Mutating a minibinder against a bacterial SMI1/KNR4 family protein

The target is a bacterial SMI1/KNR4 family protein, or possibly one domain of it.

Target sequence: MTIIECISSLKNLYHSEGATDDSIAEVEKKLNLRLADDYKEYVSKYGVISAKGIELTGIISSKRLNVADVTLNERELNPNFPDDMYVIENVGIDGILLLQKTNGSIYEFIPNKISVKVYDNLTEYLRTKI

Starting binder sequence: MDIRKAKADVLYLGLFFSRPKPEDYEDIKNALRELIEAMPDEDKEEAEKLLKFVESLKPEELAKYRDELMRRIEEVKKVVEEEEKKENQ

Backbone model:
């Protein structure tokens, strides 16, 4: 199942305009990292999504949803924040964040704790929300 | 007149109404104006009422009315989807 197929099956799907390759490259430059292939595919088609139980970051002018702005802000606020990951979602519970690495692996980050791998990729995470 | 643009605007609005924040206020109003402009004249009433409702709120009040905003944009979405079906017939 592709990330696009997974997203298209989510209930109450809302989204913005898909991101350009240039805007994706700009995010990677700002964060000094590469985005995972599935995350790039997601933002290229959808920009940012919300669905039932989900509000992902992505590429959009709104700073509160923009992956670069959110990630840079968390790096500033949390000295323990890993510099090789970017924020894909604020879970909304106790400051828990989901982060992703270039290889697609997804980590749970809790302030003042180490991050822990919880999913192999974005598709695996999103399937838990169907 | 432009049903594809209207559909894109509805989806964009639903994104912000899912968890509205005060900083979304101007973007929401602009998207509603674009939506109204893109819709056929006979179908604009619900979107126009929604814009008036949002204009009656302070930015910090958006979150209080999250469920109402979502219900109303879903009604507008249904109108847009019905117009899309008519064009495809």

All structures and outcomes here come from model predictions, and none has been measured.

The first mutant has alanine in place of binder Leu11, tryptophan in place of Phe16 and alanine in place of Lys21, and is strongly disfavored by the calculation against the starting design, our first incumbent. Ala11 only grazes target Tyr14 and His15, which leucine rested against. Trp16 gives up target Ser62, while Ala21 still meets target Arg64. Thinner packing may be the cost, but no mutation can be singled out.

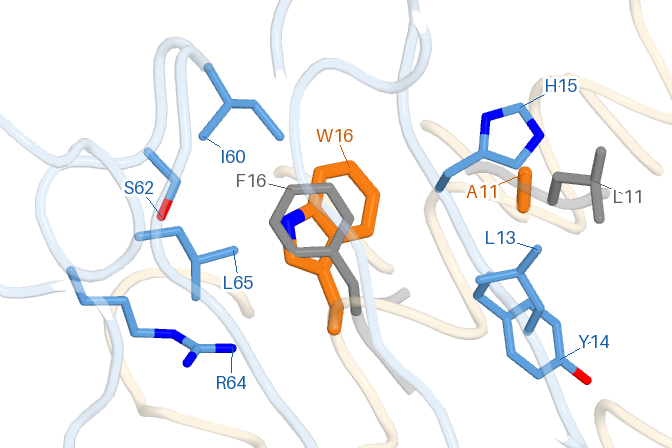
Alanine replacing binder Leu11 and tryptophan replacing Phe16 near target Tyr14, His15, Ser62 and Arg64, with old side chains gray, new ones orange and target residues blue. Here and below, any dashes link polar atoms that lie close in one sampled model; the text follows the consensus of the predictions, so the two can differ.

Tyrosine in place of Leu11, in the binder's first helix, leaves the prediction about level with the incumbent, which stays. The ring covers target Tyr14 and His15 as leucine does, suggesting room for a larger side chain. Binder Arg19 loses its salt bridge to target Glu55 at no evident cost.

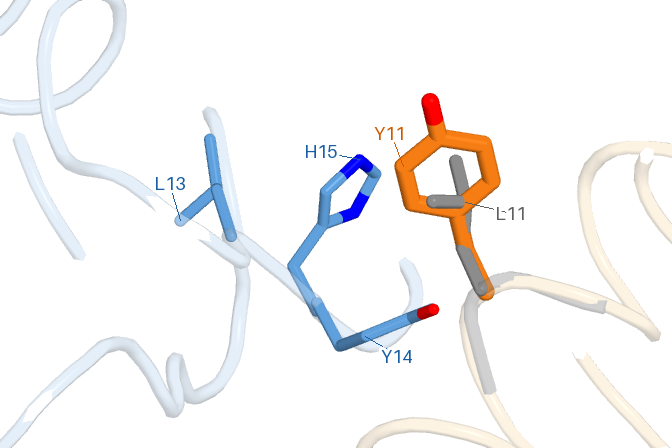
Tyrosine replacing binder Leu11, with target Leu13, Tyr14 and His15.

Isoleucine in place of binder Leu11 comes out far behind in the prediction. It lies against target His15 and Ser16, leaving Tyr14, and the backbone hydrogen bond between binder Tyr12 and target His15 disappears. Unlike leucine and tyrosine, isoleucine branches next to the backbone, which may seat this helix less well.

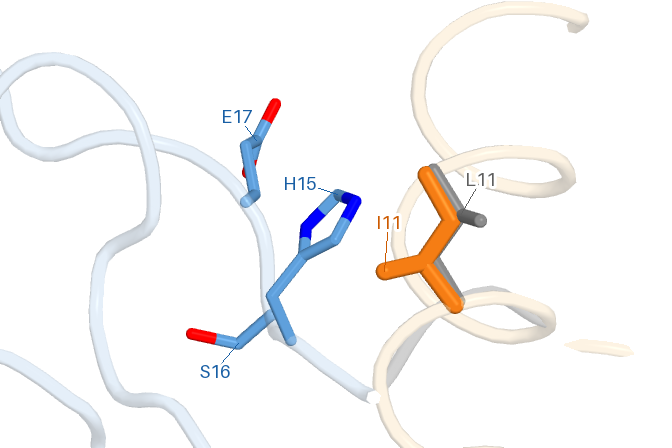
Isoleucine replacing binder Leu11 near target His15, Ser16 and Glu17, with the old binder laid onto the new pose.

With phenylalanine in place of Tyr12, arginine in place of Phe16 and asparagine in place of Glu74, the binder is heavily disfavored by the calculation. No reliable placement emerges, so there are no new contacts to explain the result. Previously, Tyr12 met target His15 and Ser16, Phe16 met target Ser62, and Glu74 only brushed target Tyr14.

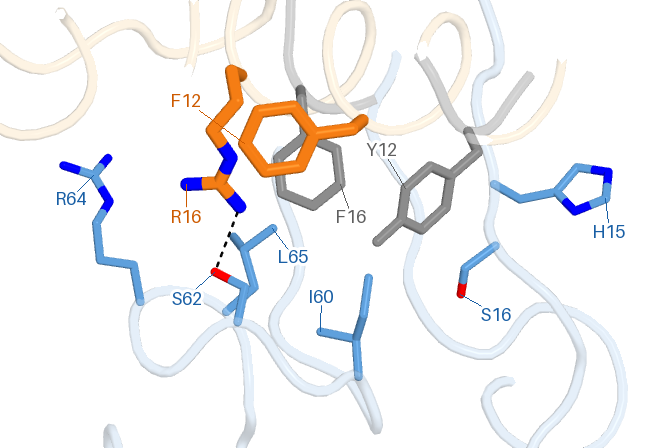
Arginine replacing binder Phe16 and phenylalanine replacing Tyr12, with target His15, Ser16, Ser62 and Arg64.

Lysine in place of Glu23, in the binder's second helix, is predicted to destabilize the complex greatly. Both side chains lie against target Arg64, so the likely trouble is a positive charge where a negative one suited the arginine. Binder Tyr12 also loses its hold on target His15 and Ser16.

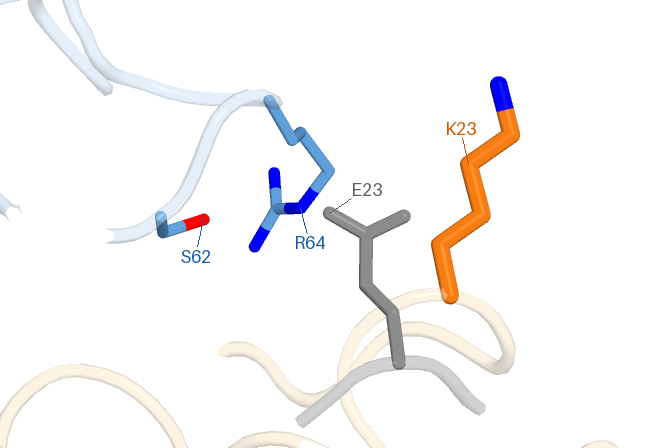
Lysine replacing binder Glu23, with target Ser62 and Arg64.

A binder with phenylalanine in place of Tyr12, glutamine in place of Leu15 and lysine in place of Arg19 falls far behind in the prediction. Its position on the target is uncertain. Leu15 had nestled against target Val48, Ile49 and Ser50, a partly hydrophobic patch that may suit glutamine poorly, though the three mutations cannot be separated.

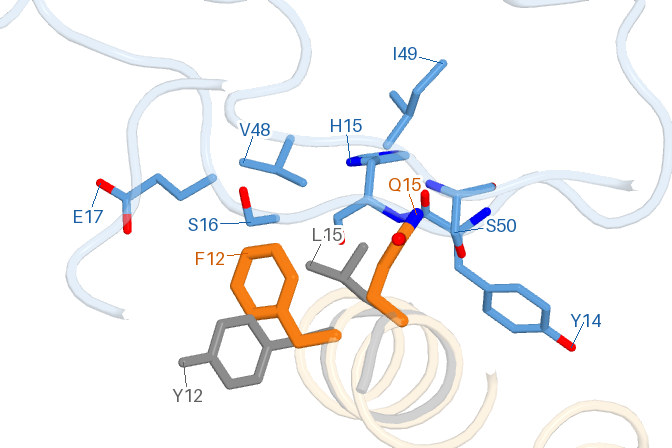
Glutamine replacing binder Leu15 and phenylalanine replacing Tyr12, laid onto the earlier pose near target His15, Val48, Ile49 and Ser50.

The next mutant combines phenylalanine in place of binder Tyr12, lysine in place of Arg19 and phenylalanine in place of Met70, and the calculation disfavors it by a wide margin. Phe12 trades target His15 and Ser16 for Ile60. Lys19, in a loop, keeps a backbone hydrogen bond to target Arg64 but loses the salt bridge to Glu55. Phe70, in the fourth helix, still meets target Tyr14. Which change matters most is unclear.

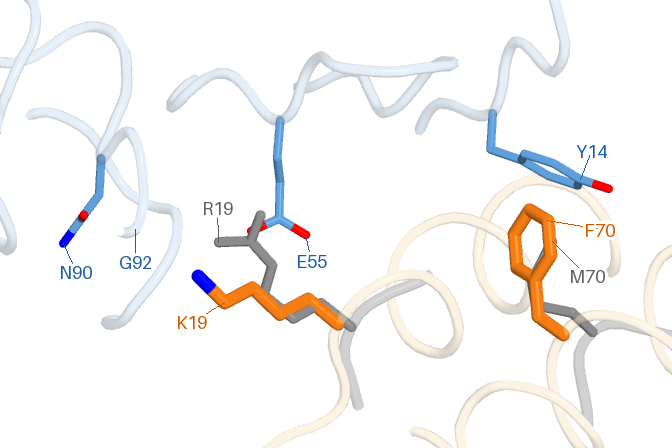
Lysine replacing binder Arg19 and phenylalanine replacing Met70, with target Tyr14 and Glu55.

Glutamine in place of binder Tyr12, lysine in place of Leu15 and glutamine in place of Arg19 are together predicted to destabilize the complex severely. The binder shifts, bringing Gln12 to target Ile60 and leaving Gln19 only skimming target Ala51. Lys15 bonds to target Ser50 and Glu55, but its charge sits close to target Arg64. Repulsion there, along with the lost Arg19 bonds, may outweigh the gains.

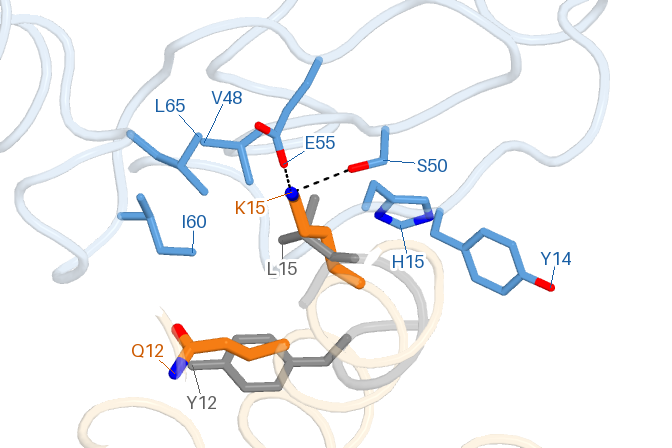
Lysine replacing binder Leu15 and glutamine replacing Tyr12, with target Val48, Ser50, Glu55 and Ile60.

Glutamate in place of Asp24, in the binder's second helix, is sharply disfavored by the calculation. It retains the salt bridge to target Arg64 and adds a hydrogen bond to Ser62, while binder Glu23 loses contact with that arginine. The longer side chain may disturb the local fit, but the contacts do not explain so large a drop.

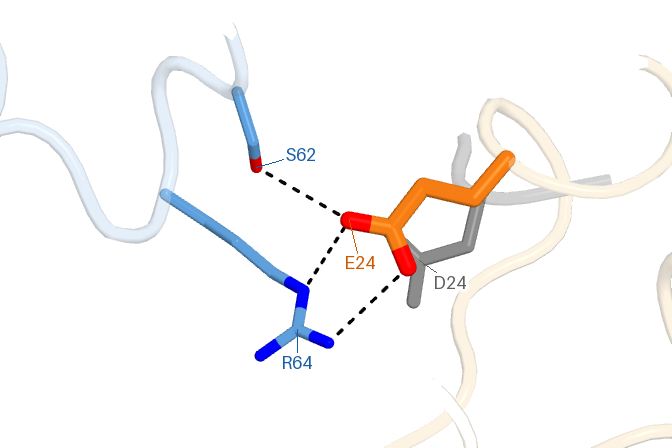
Glutamate replacing binder Asp24, with target Ser62 and Arg64.

Valine in place of Leu15, in the binder's first helix, comes out ahead in the prediction and becomes the incumbent. Valine keeps target Val48 and exchanges Ile49 and Ser50 for Tyr14 and His15. Binder Leu11 gains a backbone hydrogen bond to target His15. A shorter hydrophobic side chain plausibly lets the helix settle closer to this loop.

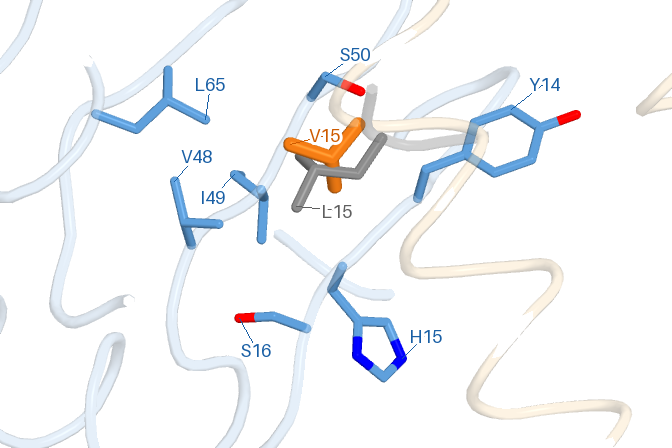
Valine replacing binder Leu15, with target Tyr14, His15, Val48, Ile49 and Ser50.

On this Val15 binder, tryptophan in place of Gly14 lands far behind in the prediction. The glycine, also in the first helix, faintly touches target Tyr14 and Ser50, and the mutant finds no dependable docking position. The broad, rigid ring may not fit the gap.

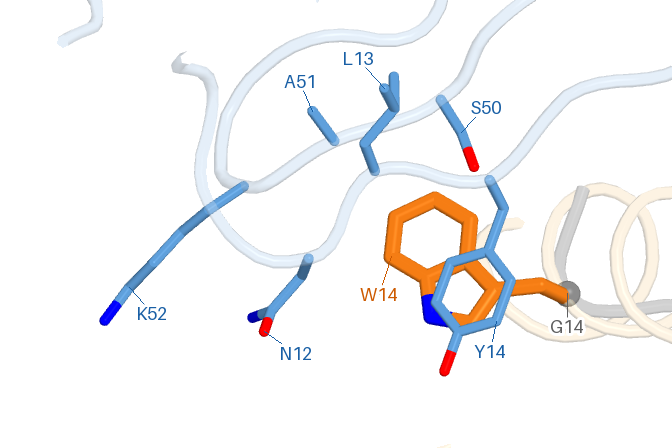
Tryptophan replacing binder Gly14, laid onto the earlier pose near target Tyr14, Ser50 and Ala51.

Alanine in place of Lys52, in the binder's third helix, makes essentially no difference to the calculation, and the incumbent stands. Neither side chain makes lasting contact with the target, which probably explains the indifference.

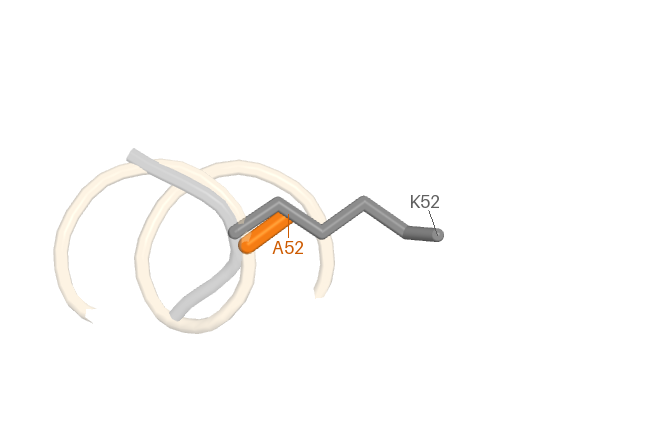
Alanine replacing binder Lys52, with no target residue near enough to draw.

Glutamate in place of binder Tyr12, leucine in place of Phe16 and glutamine in place of Glu23 are jointly favored by the calculation, and all three pass into the new incumbent. Glu12 lets go of target His15 and Ser16, keeps Ile60 and hydrogen bonds to the Ser62 backbone. Leu16 still meets target Ser62, and Gln23 stays against target Arg64. The binder shifts, moving Leu11 from target Tyr14 and His15 to Ser16. The new backbone bond may help, but the credit belongs to the set.

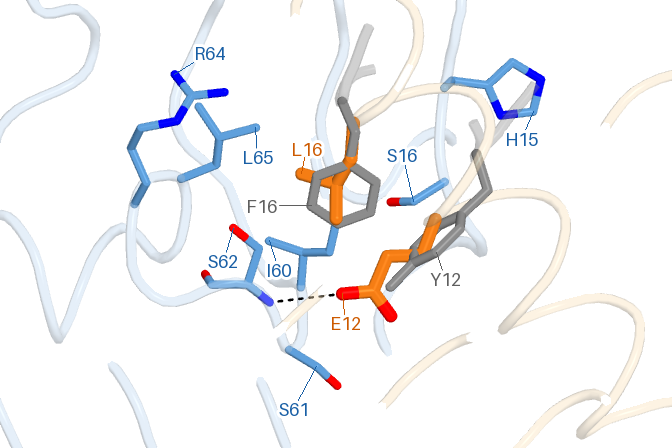
Glutamate replacing binder Tyr12 and leucine replacing Phe16, with target His15, Ser16, Ile60 and Ser62.

Lysine in place of binder Arg19, now alone, is neither favored nor disfavored, and is not kept. In the current pose, arginine hydrogen bonds to target Ser50 and the backbone of Ala51 and Ile54. Lysine loses Ser50 but keeps the backbone bonds, suggesting that either long, positive donor serves.

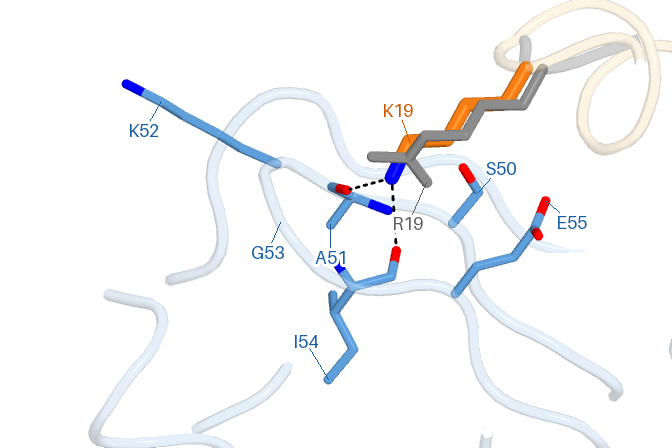
Lysine replacing binder Arg19, with target Ser50, Ala51 and Ile54.

A binder with methionine in place of Gly14, lysine in place of Arg19 and serine in place of Lys52 roughly ties the incumbent in the prediction and does not replace it. Met14 rests on target Tyr14, Lys19 again bonds to the backbone of target Ala51 and Ile54, and Ser52 has no stable partner. Flexible methionine may fit where tryptophan could not, although the surrounding binder has changed since then.

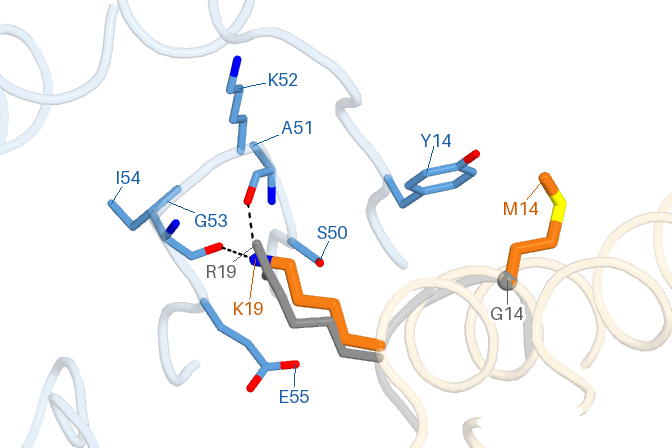
Lysine replacing binder Arg19 and methionine replacing Gly14, with target Tyr14, Ala51 and Ile54.

Asparagine in place of binder Ser18, isoleucine in place of Arg19 and alanine in place of Asp27 are predicted to destabilize the complex. Asn18 preserves the hydrogen bond to target Ser50. Ile19 cannot make arginine's side-chain bonds, and Ala27, in the second helix, swaps a hydrogen bond to the target Lys63 backbone for contact with Ser62. Binder Glu12 also switches its bond from target Ser62 to Ser61. The lost backbone bonds probably contribute, though no mutation is isolated.

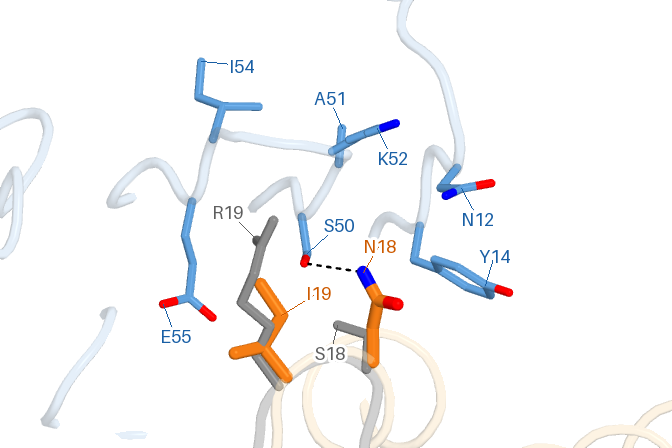
Isoleucine replacing binder Arg19 and asparagine replacing Ser18, with target Tyr14, Ser50, Ala51 and Ile54.

The best design therefore carries Glu12, Val15, Leu16 and Gln23. It comes out far ahead of the start in the prediction, with a confidently modelled interface.

Final binder sequence: MDIRKAKADVLELGVLFSRPKPQDYEDIKNALRELIEAMPDEDKEEAEKLLKFVESLKPEELAKYRDELMRRIEEVKKVVEEEEKKENQ

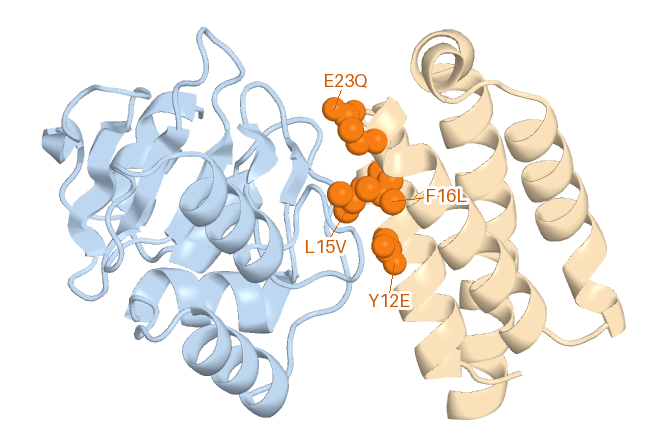
The final complex, with the target pale blue, the binder pale orange and side chains differing from the start as orange spheres.

The predictions favor a first helix laid along target Tyr14 to Glu17, with compact, hydrophobic valine at binder position 15 reaching target Val48. Binder Ala8 and Leu11 cover one end of that stretch, while Ser18 and Met70 flank target Tyr14. In the starting pose, position 11 accepts leucine or tyrosine but not isoleucine. Binder Glu12 and Leu16, favored as a set with Gln23, face target Ile60 and Ser62.

The favored polar contacts come from binder Ser18 to target Ser50, from binder arginine or lysine at 19 to the backbone of target Ala51 and Ile54, and from binder Asp27 to the backbone of target Lys63. Target Arg64 is best met by a short aspartate at binder position 24, with Lys21 and Gln23 alongside. The calculations advise against lysine at binder position 23, glutamate at 24 and tryptophan at 14. Polar residues at 15 and isoleucine at 19 also look unpromising, though they appear only alongside other mutations.